Antibody mutations against ferrous iron transport protein A from Rhodobacterales

Target sequence: MMNARQMPLAFAPEEARLAVTGLAGCKEMQKRLSEMGLHVGGEVKVIRGCVTGPLLLAVGKSRLALGQEMSRKIFVTPLQDR

Starting antibody Fv, with heavy (HC) and light (LC) chains each numbered sequentially: VH: QVQLQESGPGLVKPSETLSLTCTVSGFPVTDYHLHWVRQAPGKGLEWLGVIDGYGLTDYNTPFTSRLTISVDTSKNQFSLKLSSVTAADTAVYYCARQDRDSLGHWGQGTLVTVSS VL: EIVLTQSPDFQSVTPKEKVTITCRASQSVLNYLHWYQQKPDQSPKLLIKHATTLVSGIPSRFSGSGSGTDFTLTINSLEAEDAATYYCQQSGYLPWTFGQGTKLEIK

Here is the predicted structure of the unmutated complex.
Amino acid sequence: MMNARQMPLAFAPEEARLAVTGLAGCKEMQKRLSEMGLHVGGEVKVIRGCVTGPLLLAVGKSRLALGQEMSRKIFVTPLQDR
Amino acid sequence: QVQLQESGPGLVKPSETLSLTCTVSGFPVTDYHLHWVRQAPGKGLEWLGVIDGYGLTDYNTPFTSRLTISVDTSKNQFSLKLSSVTAADTAVYYCARQDRDSLGHWGQGTLVTVSS
Amino acid sequence: EIVLTQSPDFQSVTPKEKVTITCRASQSVLNYLHWYQQKPDQSPKLLIKHATTLVSGIPSRFSGSGSGTDFTLTINSLEAEDAATYYCQQSGYLPWTFGQGTKLEIK
């Protein structure tokens, strides 16, 4: 069964384990995201989805604060547990 | 106090564009994710889409070609336009505010009838 | 898209009885499952969020249980004012989806 379609990180539920399914934006933006540890197939988790401030994201052992421009360019889907 | 109120024409002709506005008070539209949900007479709830305070949207699959949701921060409103309507689009239309992961505040709804 | 299937579609119940409504998801939505009550000619009202958390101001006779794919809304000792249609809704995936609804009547 196919998973539901991907969503912008900005709309993702808090505390869910998420798989990164896509990165949008120009090549420079994608390179910056990759240098921060964000790449397709990676696992992330929204720690705090603050609407009026930066989104706080767990990427491996790192914590990233992402502004609205970046959080709209990262696409995710919730990971299913086995 | 948090309030949402839908407004717009109650009658729309087939093939035309249905246009609704949700006026909110008690919070700025920039601070929450805002949704449109509809309900055909005697039927269940159908999610249409979501917008954030900066204009990012996501639409339910059947509506991706016909639906536009937009926000007007100066008026503290967000809007729905649904093009090329048919009788199947006759419904009560609700706007709602997302509180974390659920819809905690709803407008009272407005009936839109698609008829010649 | 995640399909939510409620059971039963309709139930006529004597006051003070226990009512159980189920919602089954076509794939796991973890705990991102919420329950709404809609009385005739009214907008939906959130009752239970995240499968089990009772919303402030909702009577304690309402409770929710389940996770993953199988969820239950329970009304202990049904009251006449509980005549309404009940919907489950998932927010774990876009598009958000609702169950088809369960209509309760009071005898």
């Amino acid at each position: 069964m196919m998973n539901a379609r991907q969503m912008p990180l900005a709309f993702a539920p808090e505390e869910a384990r998420l798989a990164v399914t896509g990165l949008a934006g120009c090549k420079e933006m994608q390179k910056r995201l990759s240098e921060m540890g964000l790449h397709v197939g990676g696992e992330v988790k929204v720690i705090r989805g603050c609407v009026t401030g930066p989104l706080l994201l767990a990427v491996g052992k790192s914590r990233l604060a992402l502004g609205q421009e970046m959080s709209r360019k990262i696409f995710v889907t919730p990971l299913q547990d086995r | 106090q948090v309030q949402l109120q839908e407004s717009g024409p109650g009658l729309v002709k087939p093939s035309e564009t249905l246009s609704l506005t949700c006026t909110v008070s008690g919070f700025p539209v920039t601070d929450y994710h805002l949704h449109w949900v509809r309900q055909a007479p005697g039927k269940g709830l159908e999610w249409l889409g979501v917008i954030d305070g900066y204009g990012l949207t996501d639409y339910n699959t059947p509506f991706t070609s016909r639906l536009t949701i937009s926000v007007d921060t100066s008026k503290n409103q967000f809007s729905l336009k649904l093009s090329s309507v048919t009788a199947a689009d006759t419904a009560v239309y609700y706007c709602a505010r997302q509180d974390r992961d659920s819809l905690g505040h709803w407008g009272q709804g407005t009936l839109v009838t698609v008829s010649s | 898209e995640i399909v939510l299937t409620q059971s039963p579609d309709f139930q006529s119940v004597t006051p003070k009885e226990k009512v159980t409504i189920t919602c089954r998801a076509s794939q796991s939505v973890l705990n991102y499952l919420h329950w709404y009550q809609q009385k005739p000619d009214q907008s939906p009202k959130l009752l239970i969020k995240h499968a089990t958390t009772l919303v402030s101001g909702i009577p304690s006779r309402f409770s929710g249980s389940g996770s993953g794919t199988d969820f239950t809304l329970t009304i202990n000792s049904l009251e006449a004012e509980d005549a309404a249609t009940y919907y489950c809704q998932q927010s774990g995936y876009l598009p958000w989806t609702f169950g088809q609804g369960t209509k309760l009547e009071i005898k």

All structures and outcomes here are computed predictions, and none was tested experimentally.

1. The first candidate put isoleucine in place of HC Leu56 and was predicted to bind far more weakly than the starting design, the initial baseline. In CDR-H2, the leucine had rested against target Pro8, Phe11 and Arg72. With isoleucine, the complex could not be modelled reliably, so there were no new contacts to compare. Isoleucine branches closer to the backbone than leucine, a shape that may have fitted this site poorly. Leucine stayed.

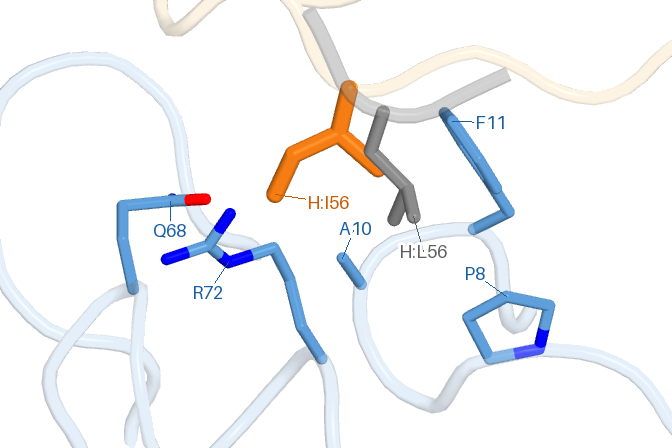
Isoleucine (orange) in place of HC Leu56 (gray), with target Pro8, Ala10, Phe11, Gln68 and Arg72 in blue. Only one of the repeated predictions is pictured each time, with dashes for its possible hydrogen bonds; a bond that most other predictions lack is treated as absent in the text.

2. Serine in place of HC Thr57 was predicted to be tolerated, with no clear gain. Both small hydroxyl side chains only grazed target Phe11, suggesting that the methyl group of this CDR-H2 threonine contributed little. Nearby, the backbone of HC Tyr54 lost its hydrogen bond to target Arg72. The baseline was unchanged.

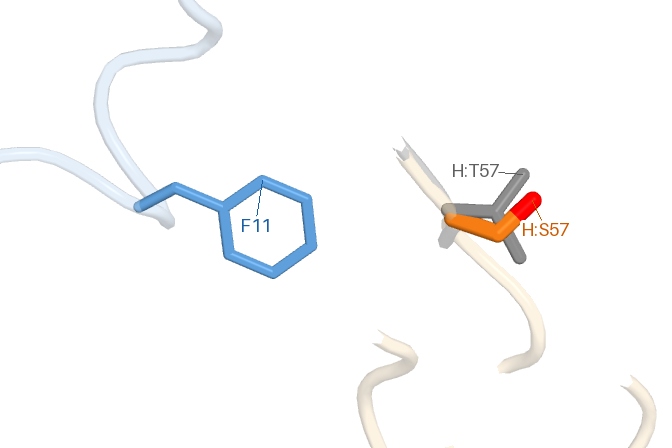
Serine in place of HC Thr57, beside target Phe11.

3. Methionine in place of HC Asp58, together with asparagine in place of HC Asp101, was predicted to strengthen binding. In CDR-H2, position 58 gave up a salt bridge to target Arg5 but extended its packing from Phe11 to Pro8, a nonpolar surface suited to methionine. In CDR-H3, position 101 still lay against target Pro13 and added a hydrogen bond to the Glu14 backbone. LC Gln27 and LC Ser28 gained hydrogen bonds to target Arg5 and Gln80, respectively, while LC Tyr93 lost contact with target Ala4. Neither mutation could be credited alone, and both entered the baseline.

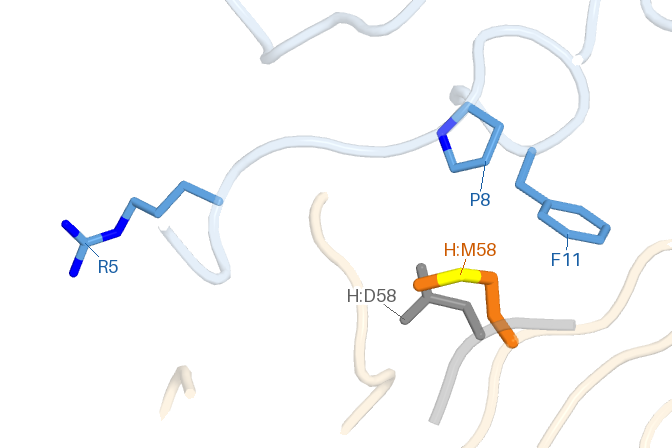
Methionine in place of HC Asp58, with target Arg5, Pro8 and Phe11.

4. A candidate with isoleucine in place of HC Asp31 and tyrosine in place of LC Leu30 had lower predicted affinity. The CDR-H1 isoleucine kept the contact with target Thr52 and added Val51. In CDR-L1, where leucine had met only target Gln80, tyrosine lay along Pro78, Leu79 and Gln80 and hydrogen-bonded to the backbone of Leu79 and Gln80. However, LC Ser28 lost its hydrogen bonds to target Gln80. That loss may have outweighed the gains, but the mutations' effects could not be separated. Neither was kept.

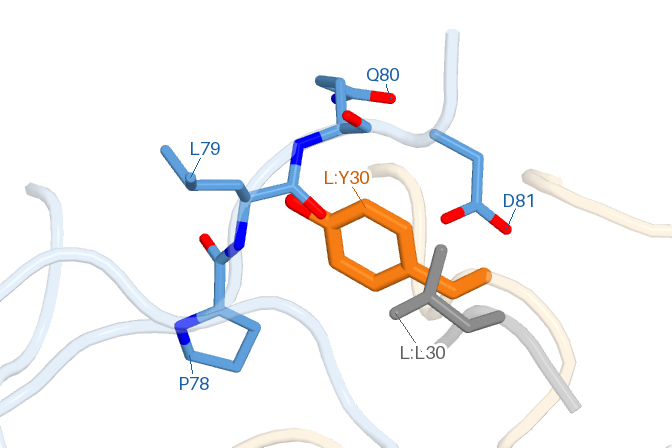
Tyrosine in place of LC Leu30, with target Pro78, Leu79, Gln80 and Asp81.

5. Isoleucine in place of HC Leu56, now tried on the updated baseline, was again predicted to be severely damaging. This time contacts could be modelled, and isoleucine touched target Phe11 and Arg72 just as leucine did. The contacts therefore did not explain the penalty, although its recurrence suggested that side-chain shape mattered here beyond simple hydrophobicity. Leucine was retained.

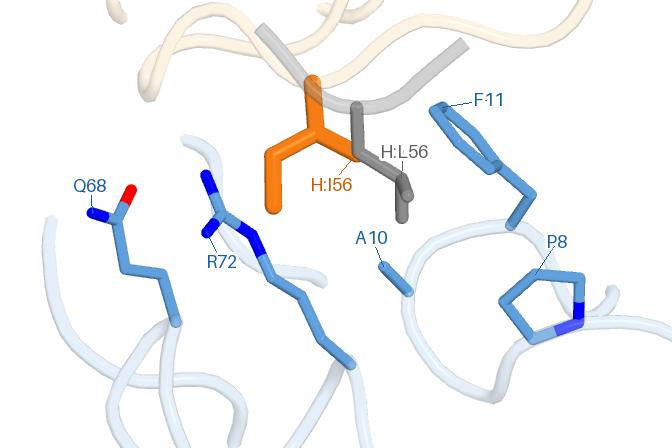
Isoleucine in place of HC Leu56, among target Pro8, Ala10, Phe11, Gln68 and Arg72.

6. Glycine in place of HC Arg100 left predicted affinity about the same. The CDR-H3 arginine had leaned on target Glu14 and formed a salt bridge with it, whereas glycine scarcely reached that residue. Surface salt bridges often yield little net benefit because both charges are also well satisfied by water, which may have applied here. The baseline kept arginine.

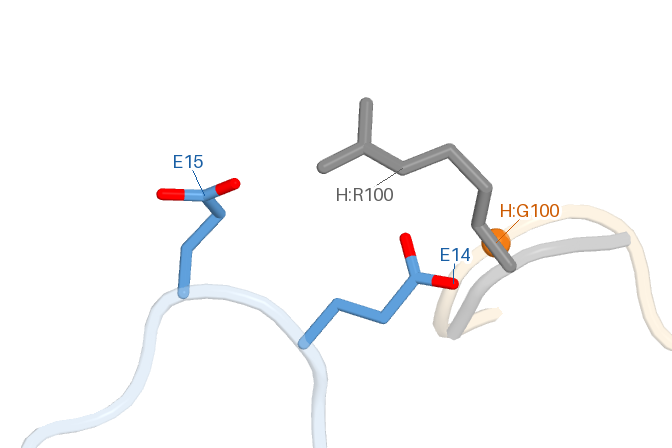
Glycine in place of HC Arg100, with target Glu14 and Glu15.

7. Serine in place of LC Tyr32 was predicted to weaken binding. This CDR-L1 tyrosine had covered target Pro13 and Ala16 and hydrogen-bonded to the backbone of Glu14 and Ala16. Serine made only marginal contact with Pro13, and LC Leu30 also lost its packing against target Gln80. A short hydroxyl side chain apparently could not replace the reach and surface of a ring. Tyrosine remained.

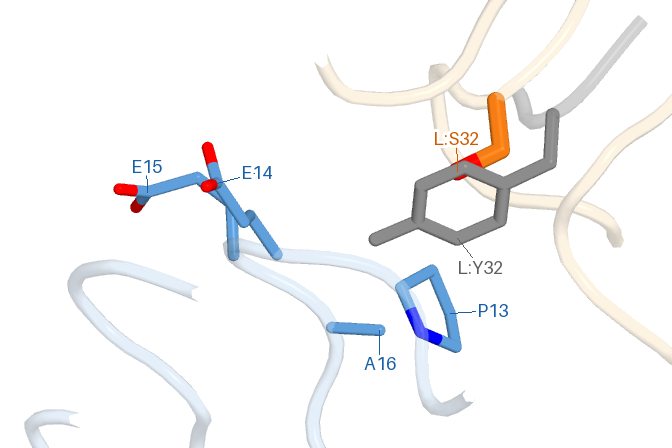
Serine in place of LC Tyr32, with target Pro13, Glu14, Glu15 and Ala16.

8. With glutamate in place of LC Tyr93, predicted affinity was far lower. The CDR-L3 tyrosine had rested on target Pro78 and hydrogen-bonded to Gln80. Glutamate instead lay against target Arg5 and formed a salt bridge with it. Aromatic rings pack well against proline, and the new charge pair was probably a poor exchange for that fit. The mutation was discarded.

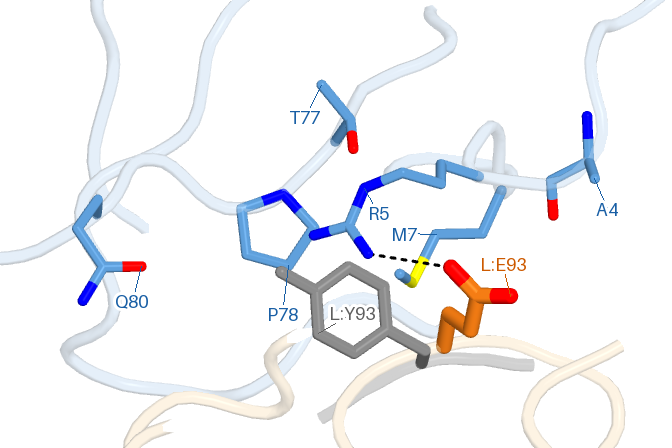
Glutamate in place of LC Tyr93, with target residues including Arg5, Pro78 and Gln80.

9. Asparagine in place of LC Leu30 was predicted to be advantageous. Leucine had packed against target Gln80, while asparagine touched Asp81 and hydrogen-bonded to the backbone of Leu79 and Asp81. The backbone of LC Ser28 lost its hydrogen bond to target Gln80. A small amide can both donate and accept hydrogen bonds, which may have suited this target loop in the context of this candidate. It became the baseline.

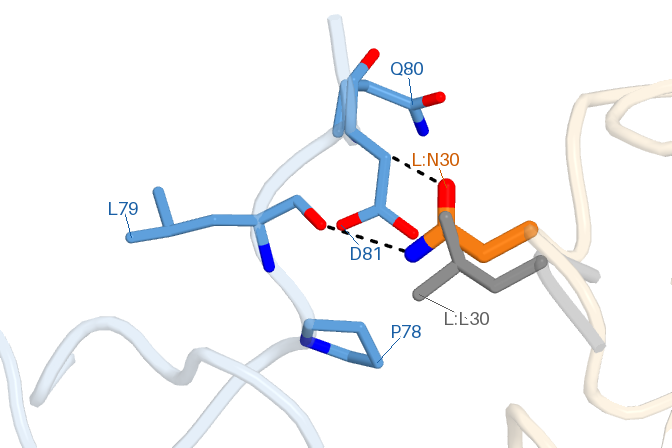
Asparagine in place of LC Leu30, with target Pro78, Leu79, Gln80 and Asp81.

10. The candidate with leucine in place of LC Gly92 was predicted to bind more tightly. Glycine in CDR-L3 had only skirted target Met7, Pro13 and Pro78, whereas leucine settled against Pro78. Elsewhere, HC His33 gained a hydrogen bond to the backbone of target Ala10, and LC Tyr93 gained contact with target Arg5. Filling unused space beside the nonpolar proline ring was a plausible source of the benefit, though these other adjustments may have contributed. The mutation joined the baseline.

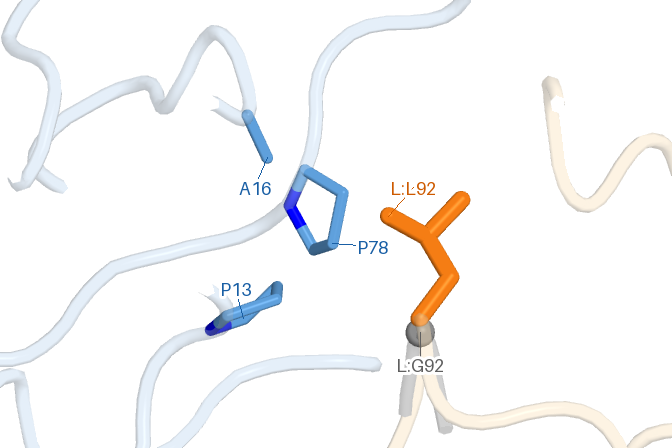
Leucine in place of LC Gly92, with target Pro13, Ala16 and Pro78.

11. Tryptophan in place of LC Tyr93 made little difference to predicted binding. Both side chains lay against target Arg5 and Pro78. Set beside the large penalty for glutamate, this suggested that the position needed an aromatic surface but gained nothing from a bigger one. The baseline kept tyrosine.

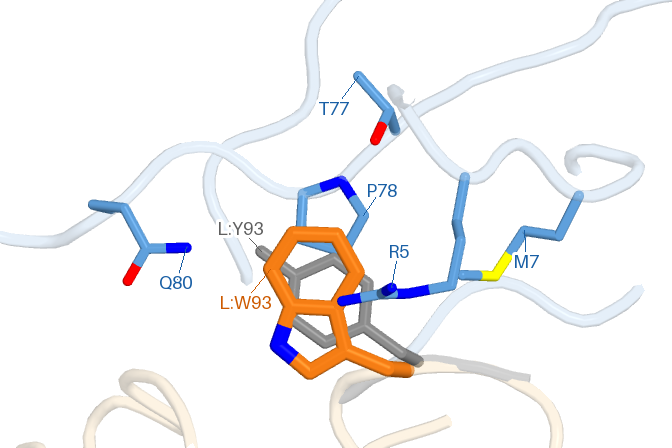
Tryptophan in place of LC Tyr93, with target residues including Arg5, Met7 and Pro78.

12. Tryptophan in place of LC Gln27 and histidine in place of LC Tyr32 were together predicted to be tolerated, without improvement. In CDR-L1, position 27 exchanged a hydrogen bond to target Arg5 for packing against it. Histidine held on to target Pro13 but lost tyrosine's contact with Ala16 and its hydrogen bonds to the target backbone. Given the serine result, a ring against Pro13 may have been the important feature, although tryptophan could have masked a cost. Neither mutation was carried forward.

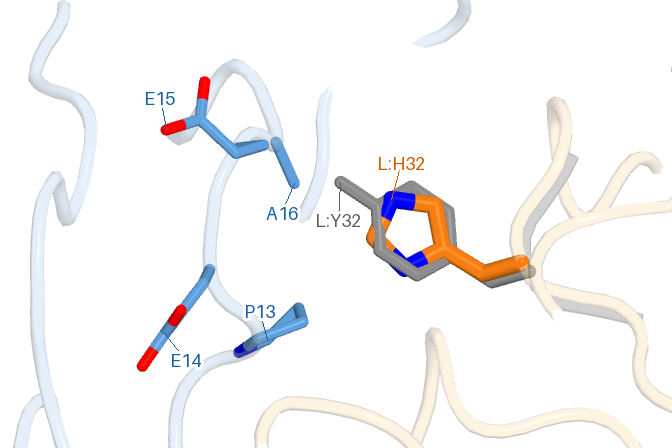
Histidine in place of LC Tyr32, with target Pro13, Glu14, Glu15 and Ala16.

13. Asparagine in place of HC Tyr54 was neither superior nor inferior by the score. It preserved the CDR-H2 contact with target Gln68, added a hydrogen bond to that residue, and bonded through its own backbone to target Arg72. These polar interactions may have compensated for the missing ring, or the ring may have mattered little. The baseline stood.

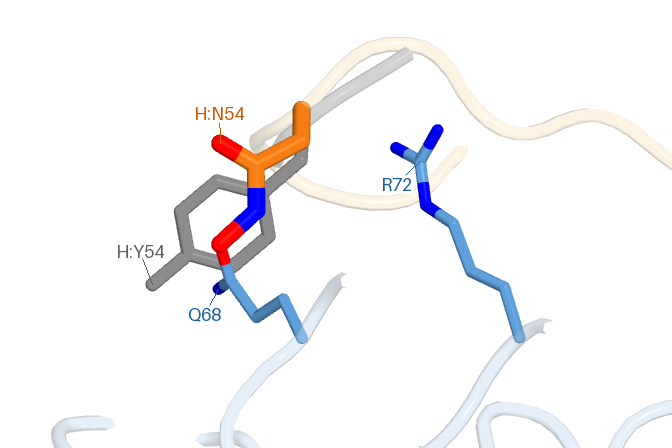
Asparagine in place of HC Tyr54, with target Gln68 and Arg72.

14. With isoleucine in place of LC Ser28, predicted affinity was essentially unchanged. Serine by now only brushed target Gln80. Isoleucine packed against that residue and hydrogen-bonded to it through its own backbone, and LC Asn30 also gained contact with it. Closer contact with this flexible, polar side chain seemed to be worth little, and serine stayed.

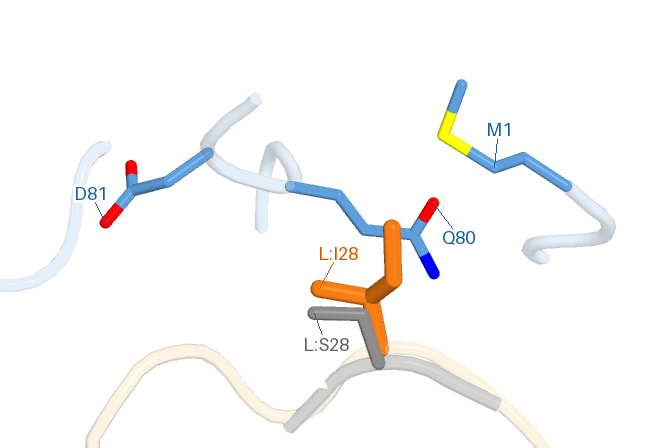
Isoleucine in place of LC Ser28, with target Met1, Gln80 and Asp81.

15. Asparagine in place of HC Met58 was predicted to be roughly neutral. It retained contact with target Phe11 but not Pro8. LC Gln27 and LC Tyr93 lost their interactions with target Arg5, while the LC Ser28 backbone regained its hydrogen bond to target Gln80. Methionine's extra reach thus appeared dispensable, although it remained in the baseline.

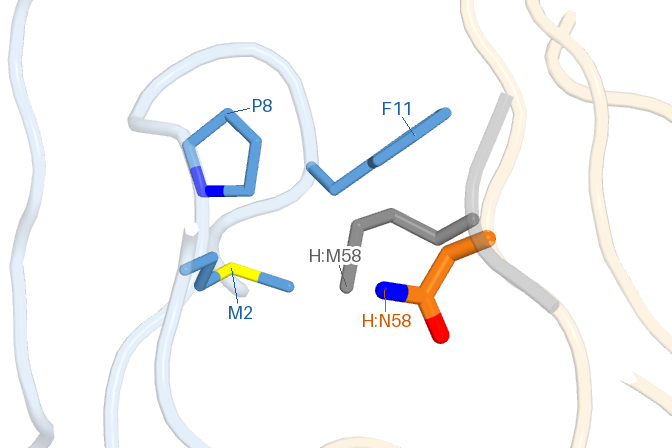
Asparagine in place of HC Met58, with target Met2, Pro8 and Phe11.

16. Leucine in place of LC Asn30, a return to the starting residue, left predicted binding about level. Asparagine's hydrogen bonds to the backbone of target Leu79 and Asp81 disappeared, and leucine only skimmed that loop, while the LC Ser28 backbone recovered its bond to target Gln80. The contacts did not explain why asparagine's earlier advantage had faded, but the presence of LC Leu92 may have made it less important. Asparagine was retained.

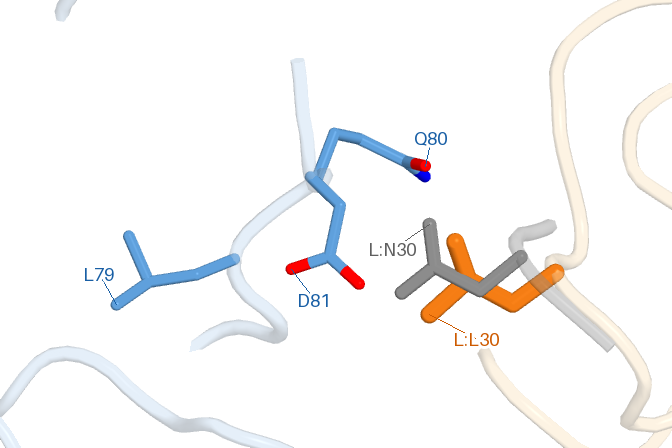
Leucine in place of LC Asn30, with target Leu79, Gln80 and Asp81.

17. Aspartate in place of HC Asn101, combined with lysine in place of LC Ser28, produced no clear change in predicted affinity. Aspartate lost asparagine's close packing against target Pro13 and Glu14 and its hydrogen bond to the Glu14 backbone. Where serine had hardly met target Gln80, lysine bonded to it through its own backbone and formed a salt bridge with target Asp81. LC Asn30, meanwhile, lost its hold on target Leu79 and Asp81. The gains and losses may have cancelled, or each may have been small. Neither mutation was adopted.

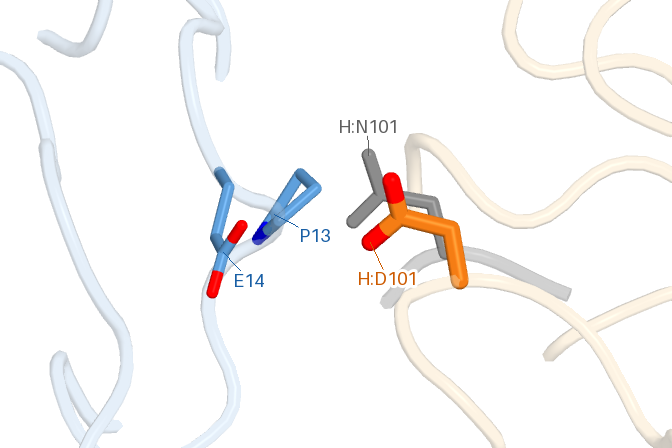
Aspartate in place of HC Asn101, with target Pro13 and Glu14.

The best design overall was candidate 10, which carried HC Met58, HC Asn101, LC Asn30 and LC Leu92. It was far superior to the starting design by the score, and its interface was modelled with confidence.

Final sequence: VH: QVQLQESGPGLVKPSETLSLTCTVSGFPVTDYHLHWVRQAPGKGLEWLGVIDGYGLTMYNTPFTSRLTISVDTSKNQFSLKLSSVTAADTAVYYCARQDRNSLGHWGQGTLVTVSS VL: EIVLTQSPDFQSVTPKEKVTITCRASQSVNNYLHWYQQKPDQSPKLLIKHATTLVSGIPSRFSGSGSGTDFTLTINSLEAEDAATYYCQQSLYLPWTFGQGTKLEIK

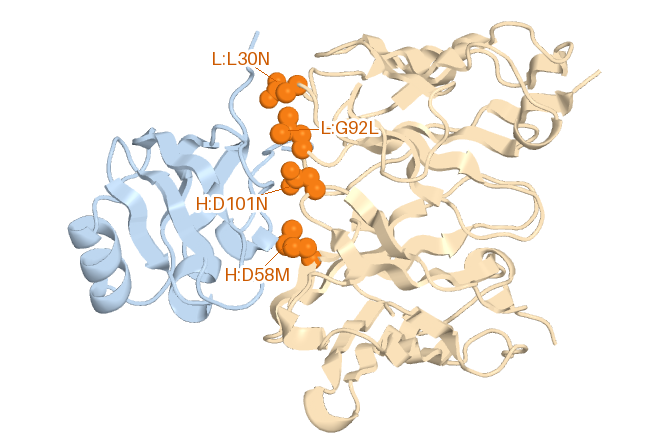
The whole final complex, with the target in pale blue, the binder in pale orange and the side chains that differ from the start as orange spheres.

Overall, the predictions favored well-fitted nonpolar and aromatic side chains against the target's Phe11 and prolines. At HC 56 they strongly preferred leucine to isoleucine against target Pro8, Phe11 and Arg72. Beside target Pro78 they favored leucine at LC 92 and an aromatic residue, tyrosine or tryptophan, at LC 93. Over target Pro13 they appeared to favor a ring at LC 32. HC His33, HC Val50, HC Asp52 and LC Leu94 also surrounded target Phe11, with the aspartate forming a salt bridge to target Arg72, but these positions were never varied.

The predictions also favored uncharged residues at HC 58 and HC 101 over the original aspartates, though only as a pair, and asparagine at LC 30 helped in one setting but was dispensable in another. HC 54, HC 57, HC 100 and LC 28 accepted the substitutions tried. The changes to avoid, by these predictions, were isoleucine at HC 56 and the replacement of a ring by a small polar residue at LC 32 or an acidic one at LC 93, even where that created a salt bridge.